The target is a bacterial four helix bundle protein: MSNDQWSAEQNVILAKSYAFAVRMLKLHKHLRMAQQEHIVSKQVVRSGTSFGANVEEAIGAISKADFSAKMSIAYKEARETSYWLRLLHDAEYLEARMFESLHNDCQELCRILFAILRGNGRA

The starting binder is a nanobody, numbered sequentially along its chain: QVQLVESGGALVQPGGSLRLSCAASGFTFSTVVSRWYRQAPGKEREWVAGMDKSGRRTSYEDSVKGRFTISRDDARNTVYLQMNSLKPEDTAVYYCNVPLGLVYWGQGTQVTVSS

Folding the sequences together gives this model.
């Protein structure tokens, strides 16, 4: 993997996880204000913002073990967020277009995090 | 602009020593975590050593522990990798790396260990 590709991948996950966290704050507001959903909305915003925070911590790691641990937590939080989004959609709190947009972003992040974790076993 | 420039790579015999330098511009190393990576021919890039902002906490990949030391000179804004007891398997391009909002890499410096 070239140096430019390494930089691009790490910077992509940082940028995309932050952008997704912003979307989770907006989703939380929508669920509270428009849908009167106050239980799962807390869960989805917690997990949906937490995995970006764990990516930030992982990128600042000084050891391979700490990097892997923080990225693993980020991956788990991203998968939890996928679960909450599917639940909110199936319970009719998220209409199809909004769900598809958010869930596609979340699944892209899951794929990126998985690839980072797989590659980290070698780095 | 943030830049990292590695230097000090050379051809050296097994058992030899070498010190790599990573000079920074556009930021100071005391504000960031800094790390050394390496990439051997045909292999994935691997983490080698890391140092926190204070310069006091360091961490090393198992195969280099006791042989390699990461350090920093704040006056020269330069991070070092002292490499002792070099082995042929240490042959690689060595990169320094910092996370400063974005993640930045240097261009690398070649270390070759052979008789």
């Amino acid at each position: 993997m070239s140096n430019d590709q390494w930089s691009a991948e790490q910077n992509v996950i940082l940028a995309k996880s932050y952008a997704f966290a912003v979307r989770m704050l907006k989703l939380h507001k929508h669920l509270r204000m428009a849908q009167q959903e106050h239980i799962v909305s807390k869960q989805v915003v917690r997990s949906g913002t937490s995995f970006g925070a764990n990516v930030e911590e992982a990128i600042g790691a000084i050891s391979k073990a700490d990097f892997s641990a923080k990225m693993s937590i980020a991956y788990k939080e991203a998968r939890e967020t996928s679960y909450w989004l599917r639940l909110l959609h199936d319970a009719e709190y998220l209409e199809a277009r909004m769900f598809e947009s958010l869930h596609n972003d979340c699944q892209e992040l899951c794929r990126i995090l998985f690839a980072i974790l797989r590659g980290n076993g070698r780095a | 602009q943030v830049q990292l420039v590695e230097s000090g790579g050379a051809l050296v015999q097994p058992g030899g020593s070498l010190r790599l330098s990573c000079a920074a511009s556009g930021f100071t190393f005391s504000t960031v975590v800094s790390r050394w990576y390496r990439q051997a021919p045909g292999k994935e890039r691997e983490w080698v050593a890391g140092m926190d902002k204070s310069g006091r906490r360091t961490s090393y990949e198992d195969s280099v522990k006791g042989r390699f030391t990461i350090s920093r000179d704040d006056a020269r804004n330069t991070v070092y990798l002292q490499m002792n007891s070099l082995k042929p398997e240490d042959t690689a391009v060595y990169y320094c790396n910092v996370p400063l909002g974005l993640v930045y890499w240097g261009q690398g410096t070649q270390v070759t260990v052979s008789s």

All structures and binding effects here are computational predictions, not experimental measurements.

## Mutant 1: positions 50 and 102

With asparagine in place of Gly50 and tyrosine in place of Leu102, predicted binding is far inferior to that of the starting design, our incumbent. In the incumbent, Gly50 in CDR2 grazes target Ile62, and Leu102 in CDR3 rests against target Asn11. The mutant has no reliable docked structure. Both side chains grow, so either could be crowding the interface.

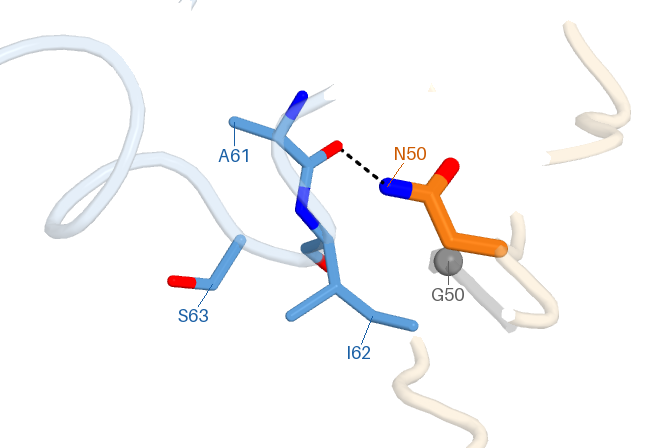
Asparagine in place of Gly50 near target Ala61, Ile62 and Ser63, with the old residue gray, the new orange and the target blue. The close-ups each come from a single predicted structure, whose polar contacts are dashed; only those that persist from model to model count as bonds in the text.

## Mutant 2: position 35

Here we model tyrosine in place of Arg35, and it appears to impair binding. This CDR1 arginine hydrogen-bonds to the backbone of target Ile59 and Ala61, whereas the mutant cannot be placed with confidence. A rigid ring with one hydroxyl probably cannot replace a flexible side chain offering several donors to backbone carbonyls.

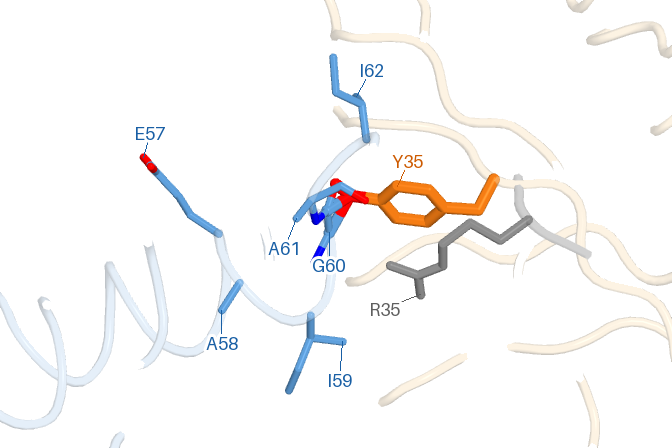
Tyrosine in place of Arg35, beside target residues Glu57 through Ile62.

## Mutant 3: positions 99 and 100

Valine in place of Pro99, with proline in place of Leu100, is likely a wash. In CDR3, valine leans on target Ile59 just as proline does, and neither residue at 100 holds a lasting contact. The incumbent stays.

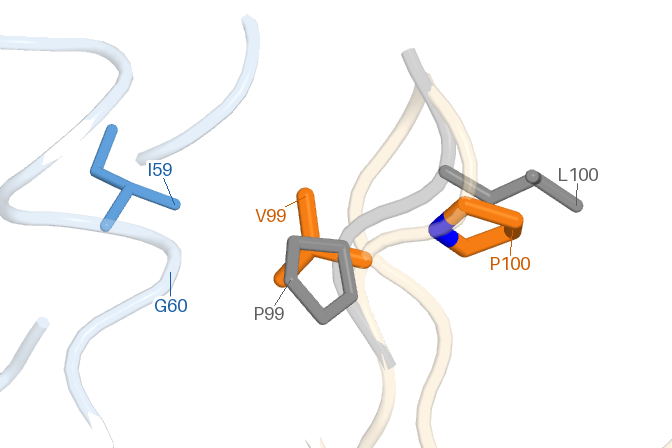
Valine in place of Pro99 and proline in place of Leu100, with target Ile59 and Gly60.

## Mutant 4: positions 50 and 103

The predicted effect of valine in place of Gly50 and histidine in place of Val103 is strongly unfavorable. The incumbent's Val103, in CDR3, sits against target Gln10 and hydrogen-bonds through its backbone to Asn11. No dependable complex emerges for the mutant. Histidine may fit that helix surface poorly, but lost room at 50 is just as plausible.

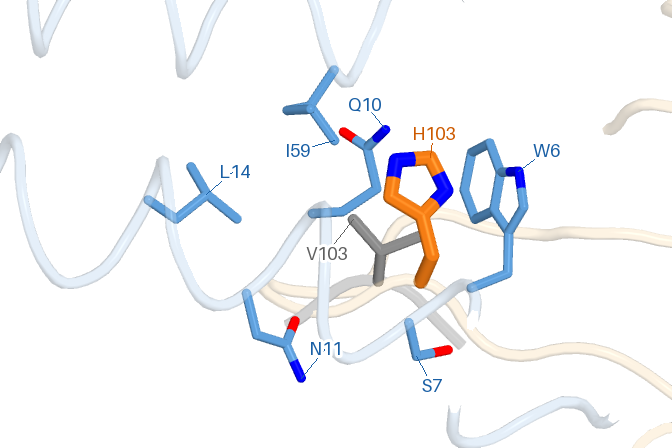
Histidine in place of Val103, facing target Trp6, Ser7, Gln10, Asn11, Leu14 and Ile59.

## Mutant 5: positions 52 and 99

Set against the incumbent, alanine in place of Asp52 plus valine in place of Pro99 gives far superior predicted binding, and both carry forward. Val99 now reaches target Leu14 and Gly60 as well as Ile59. In CDR2, Ala52 only brushes target Ile62, which aspartate pressed against.

The binder also gains contacts from Arg35 to target Gly60 and Val103 to Ser7, plus a hydrogen bond from Gly101's backbone to Glu56. Its Ser59 loses target Ser63, and its Trp105 loses Asn3 and Ser7. Removing a charge beside greasy Ile62 may help, as may fuller hydrophobic packing at 99. Since Val99 brings no gain in mutant 3, context seems to matter.

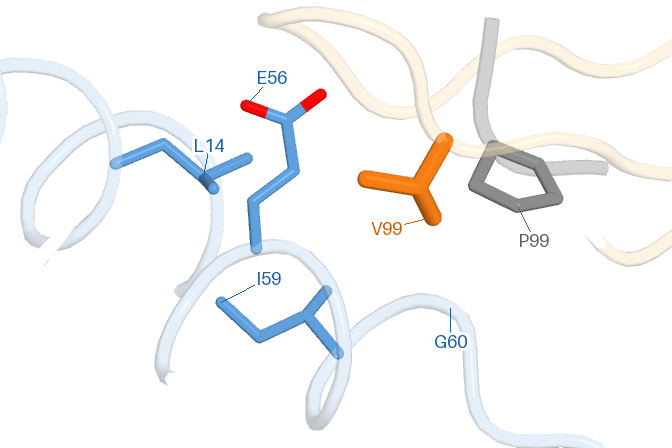
Valine in place of Pro99, with target Leu14, Glu56, Ile59 and Gly60.

## Mutant 6: positions 33 and 35

Modeling threonine in place of Val33 and asparagine in place of Arg35 suggests badly impaired binding. Val33, in CDR1, lies against target Gly60 and Ile62, and threonine keeps the Ile62 contact. Both new residues hydrogen-bond to Gly60's backbone, but arginine's bonds to Ile59 and Ala61 disappear, probably because asparagine is too short. A new salt bridge from binder Arg57 to target Asp66 and a bond from binder Ser59 to Ile62's backbone do not compensate.

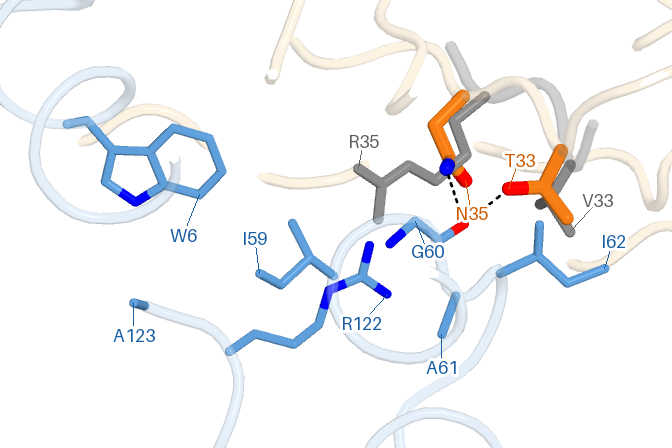
Threonine in place of Val33 and asparagine in place of Arg35, near target Ile59 through Ile62.

## Mutant 7: positions 57 and 100

Glutamate in place of Arg57, with isoleucine in place of Leu100, is likely an improvement, and this becomes the incumbent. The binder's CDR2 residue 57 rests on target Ile62 before and after, while residue 100 still only skims target Glu56. The contacts do not explain the gain or show which mutation supplies it.

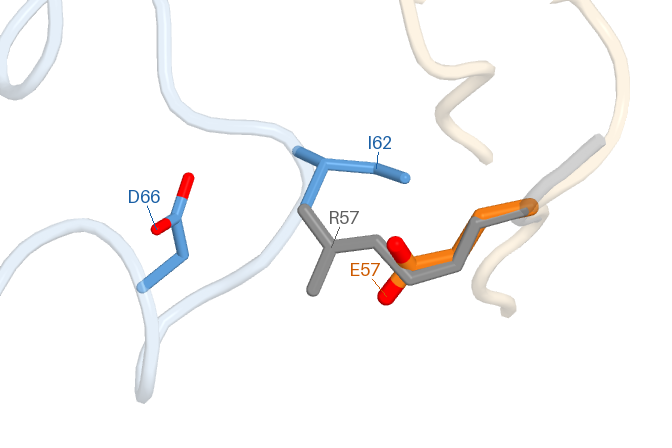
Glutamate in place of binder Arg57, with target Ile62 and Asp66.

## Mutant 8: positions 57 and 99

Arginine in place of Glu57 and proline in place of Val99, both reversions, have a sharply unfavorable predicted effect. Arg57 hardly reaches target Ile62, and Pro99 keeps Ile59 but loses Leu14 and Gly60. Also gone are Arg35's contact with target Gly60, Gly101's bond to Glu56 and Trp47's bond to Ile62's backbone, despite new contacts with target Trp6, Ser63 and Lys64. This fits valine seating CDR3 better, though the paired reversion cannot prove it.

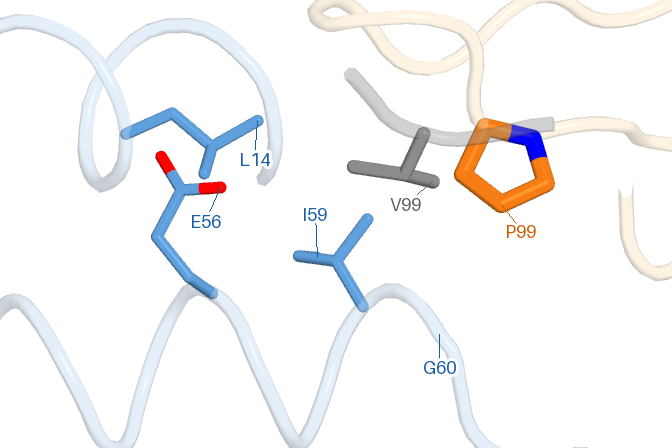
Proline in place of Val99, with target Leu14, Glu56, Ile59 and Gly60.

## Mutant 9: positions 52 and 101

With serine in place of Ala52 and arginine in place of Gly101, computed binding is far inferior to the incumbent's. Ala52's light touch on target Ile62 and Gly101's backbone bond to target Glu56 give way to an uncertain placement. Arginine might seem a natural partner for glutamate, but this CDR3 position may need glycine's small size or backbone freedom. Serine could also contribute.

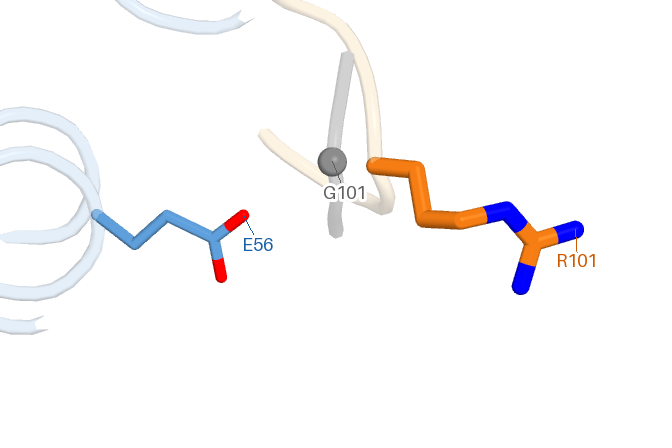
Arginine in place of Gly101, beside target Glu56.

## Mutant 10: positions 35 and 102

This model has serine in place of Arg35 and lysine in place of Leu102, and binding appears to suffer. Serine only grazes target Ala61, giving up arginine's backbone bonds and Gly60 contact. Lysine preserves the contact with target Asn11, and the bond to Ile62's backbone passes from binder Trp47 to Ser59. Lost reach at 35 is the likelier cause.

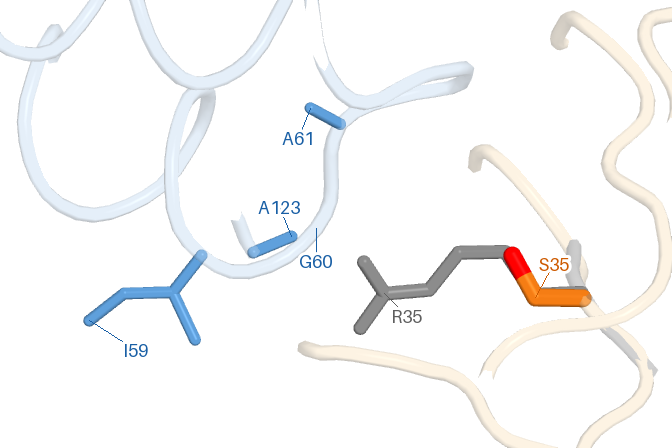
Serine in place of Arg35, with target Ile59, Gly60, Ala61 and Ala123.

## Mutant 11: positions 50 and 103

Leucine in place of both Gly50 and Val103 is likely a major setback. In the incumbent, Val103 nestles against target Trp6 and Ser7 and keeps its backbone bond to Asn11. The mutant yields no trustworthy complex. Although the change at 103 is conservative, leucine at 50 adds considerable bulk beside target Ile62, where space may be scarce.

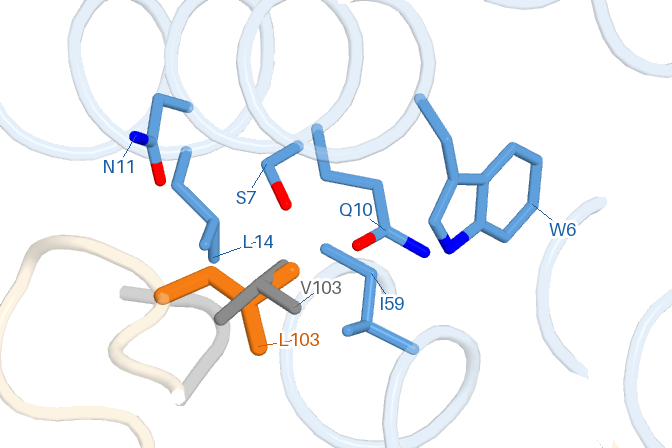
Leucine in place of Val103, facing target Trp6, Ser7, Gln10, Asn11, Leu14 and Ile59.

## Mutant 12: position 33

The predicted effect of glutamine in place of Val33 is favorable, making this the incumbent. Glutamine keeps valine's contacts with target Gly60 and Ile62 and extends to target Glu57. It also hydrogen-bonds to Lys70 and to the backbones of target Glu57 and Gly60. Its length and an amide that both donates and accepts plausibly explain the gain. Elsewhere, binder Arg45 loses its bond to target Asn3, and binder Ser59 replaces Trp47 in bonding to Ile62's backbone.

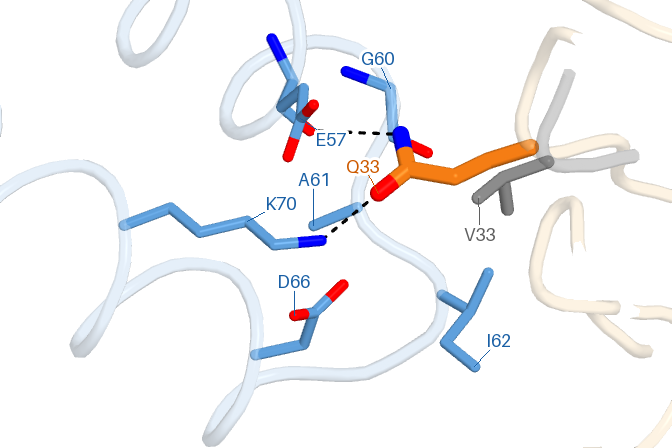
Glutamine in place of Val33, with target Glu57, Gly60, Ala61, Ile62, Asp66 and Lys70.

## Mutant 13: positions 35 and 50

Compared with the incumbent, glycine in place of Arg35 plus isoleucine in place of Gly50 gives far inferior predicted binding. The mutant's position on the target is unresolved. It removes the side chain bonding to target Ile59 and Ala61 while adding bulk near Ile62, and either could be enough.

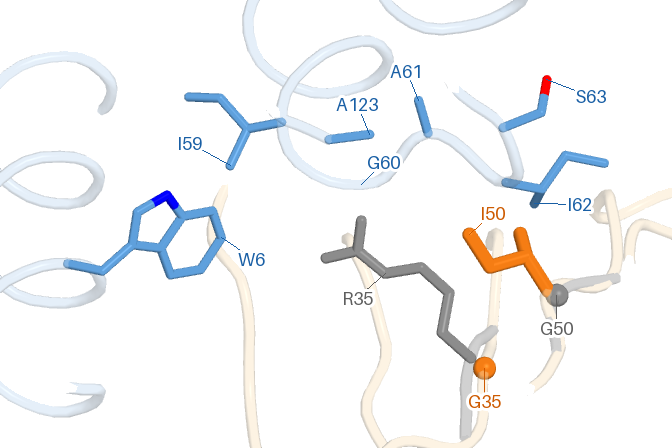
Glycine in place of Arg35 and isoleucine in place of Gly50, overlaid on the incumbent's pose near target Ile59 through Ser63.

## Mutant 14: positions 51 and 101

Modeled together, glutamine in place of Met51 and alanine in place of Gly101 appear to impair binding severely, leaving no convincing complex. Met51, in CDR2, only skims target Ile62, so any harm there may come through the nanobody's own packing. At 101, even a methyl might disturb the backbone that bonds to target Glu56.

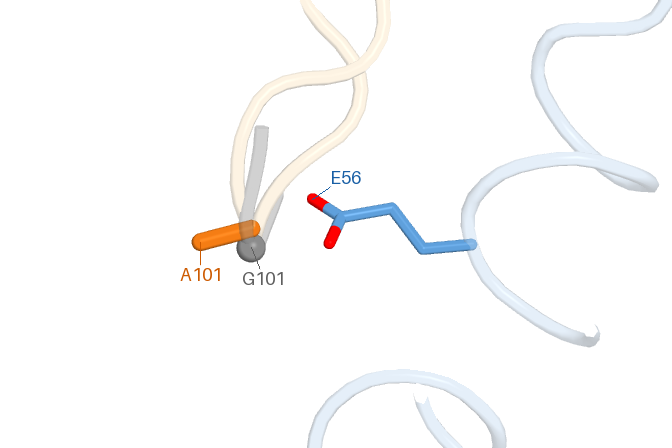
Alanine in place of Gly101, beside target Glu56.

## Mutant 15: positions 99 and 103

Methionine in place of Val99, with serine in place of Val103, is likely a large setback. The incumbent's valines cover target Leu14, Ile59 and Gly60 from 99, and Trp6, Ser7 and Gln10 from 103. The mutant docks with no certainty. Methionine may be too long, and serine too small and polar, to reproduce that packing.

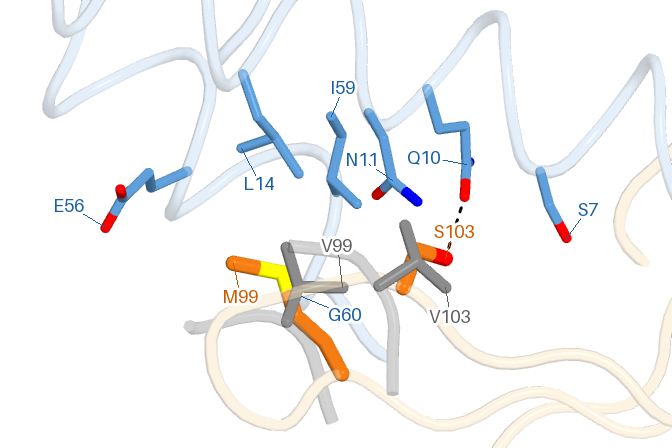
Methionine in place of Val99 and serine in place of Val103, near target Ser7, Gln10, Asn11, Leu14 and Ile59.

## Mutant 16: positions 52 and 57

Isoleucine in place of Ala52 and leucine in place of Glu57 have a strongly unfavorable predicted effect. Both incumbent residues lightly touch target Ile62, and the mutant settles into no credible arrangement. More hydrophobic bulk around Ile62 does not pay off here, perhaps because branched isoleucine lacks room.

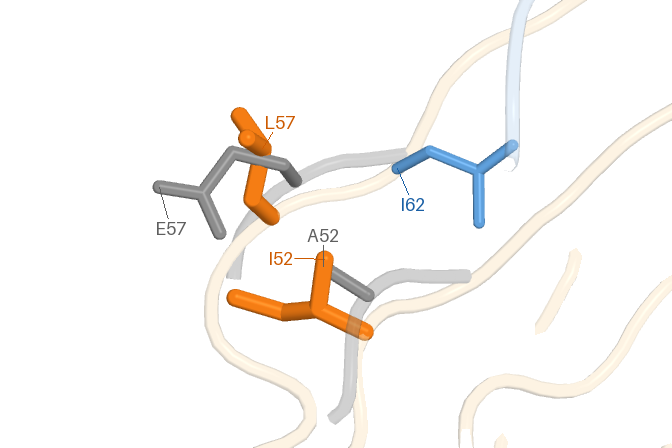
Isoleucine in place of Ala52 and leucine in place of binder Glu57, with target Ile62.

## What the predictions favor

The best design is mutant 12, carrying Gln33, Ala52, Glu57, Val99 and Ile100, with a confidently modeled interface and far better predicted binding than the start: QVQLVESGGALVQPGGSLRLSCAASGFTFSTVQSRWYRQAPGKEREWVAGMAKSGRETSYEDSVKGRFTISRDDARNTVYLQMNSLKPEDTAVYYCNVVIGLVYWGQGTQVTVSS

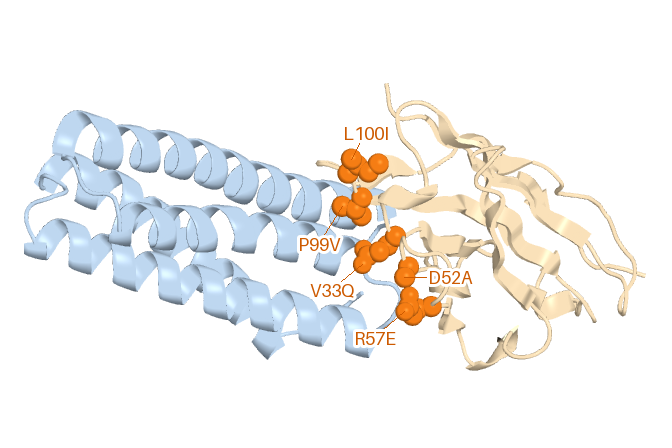
The final complex, with the target pale blue, the binder pale orange and side chains that differ from the start as orange spheres.

The predictions favor long polar side chains reaching the target's backbone where a helix gives way to the Ala61 to Ser63 loop. Arg35 bonds to Ile59 and Ala61, and Gln33 bonds to target Glu57, Gly60 and Lys70. Only these two positions are tested by single mutations. Nearby, binder Lys53 forms a salt bridge with target Glu57, while binder Trp47 and Ser59 hold Ile62.

Along the helices, the models favor compact hydrophobic residues in CDR3: Val99 against target Leu14, Ile59 and Gly60, and Val103 against Trp6, Ser7 and Gln10. The backbones of Gly101 and Val103 add bonds to target Glu56 and Asn11. Ala52, Glu57 and Ile100 are worth keeping, though their individual contributions are unknown.

Avoid replacing Arg35, adding side chains at Gly50 or Gly101, changing Val103, or putting bulk at 52. Every such mutant is predicted to bind worse, although apart from tyrosine at 35, each carries a second mutation that could share the blame.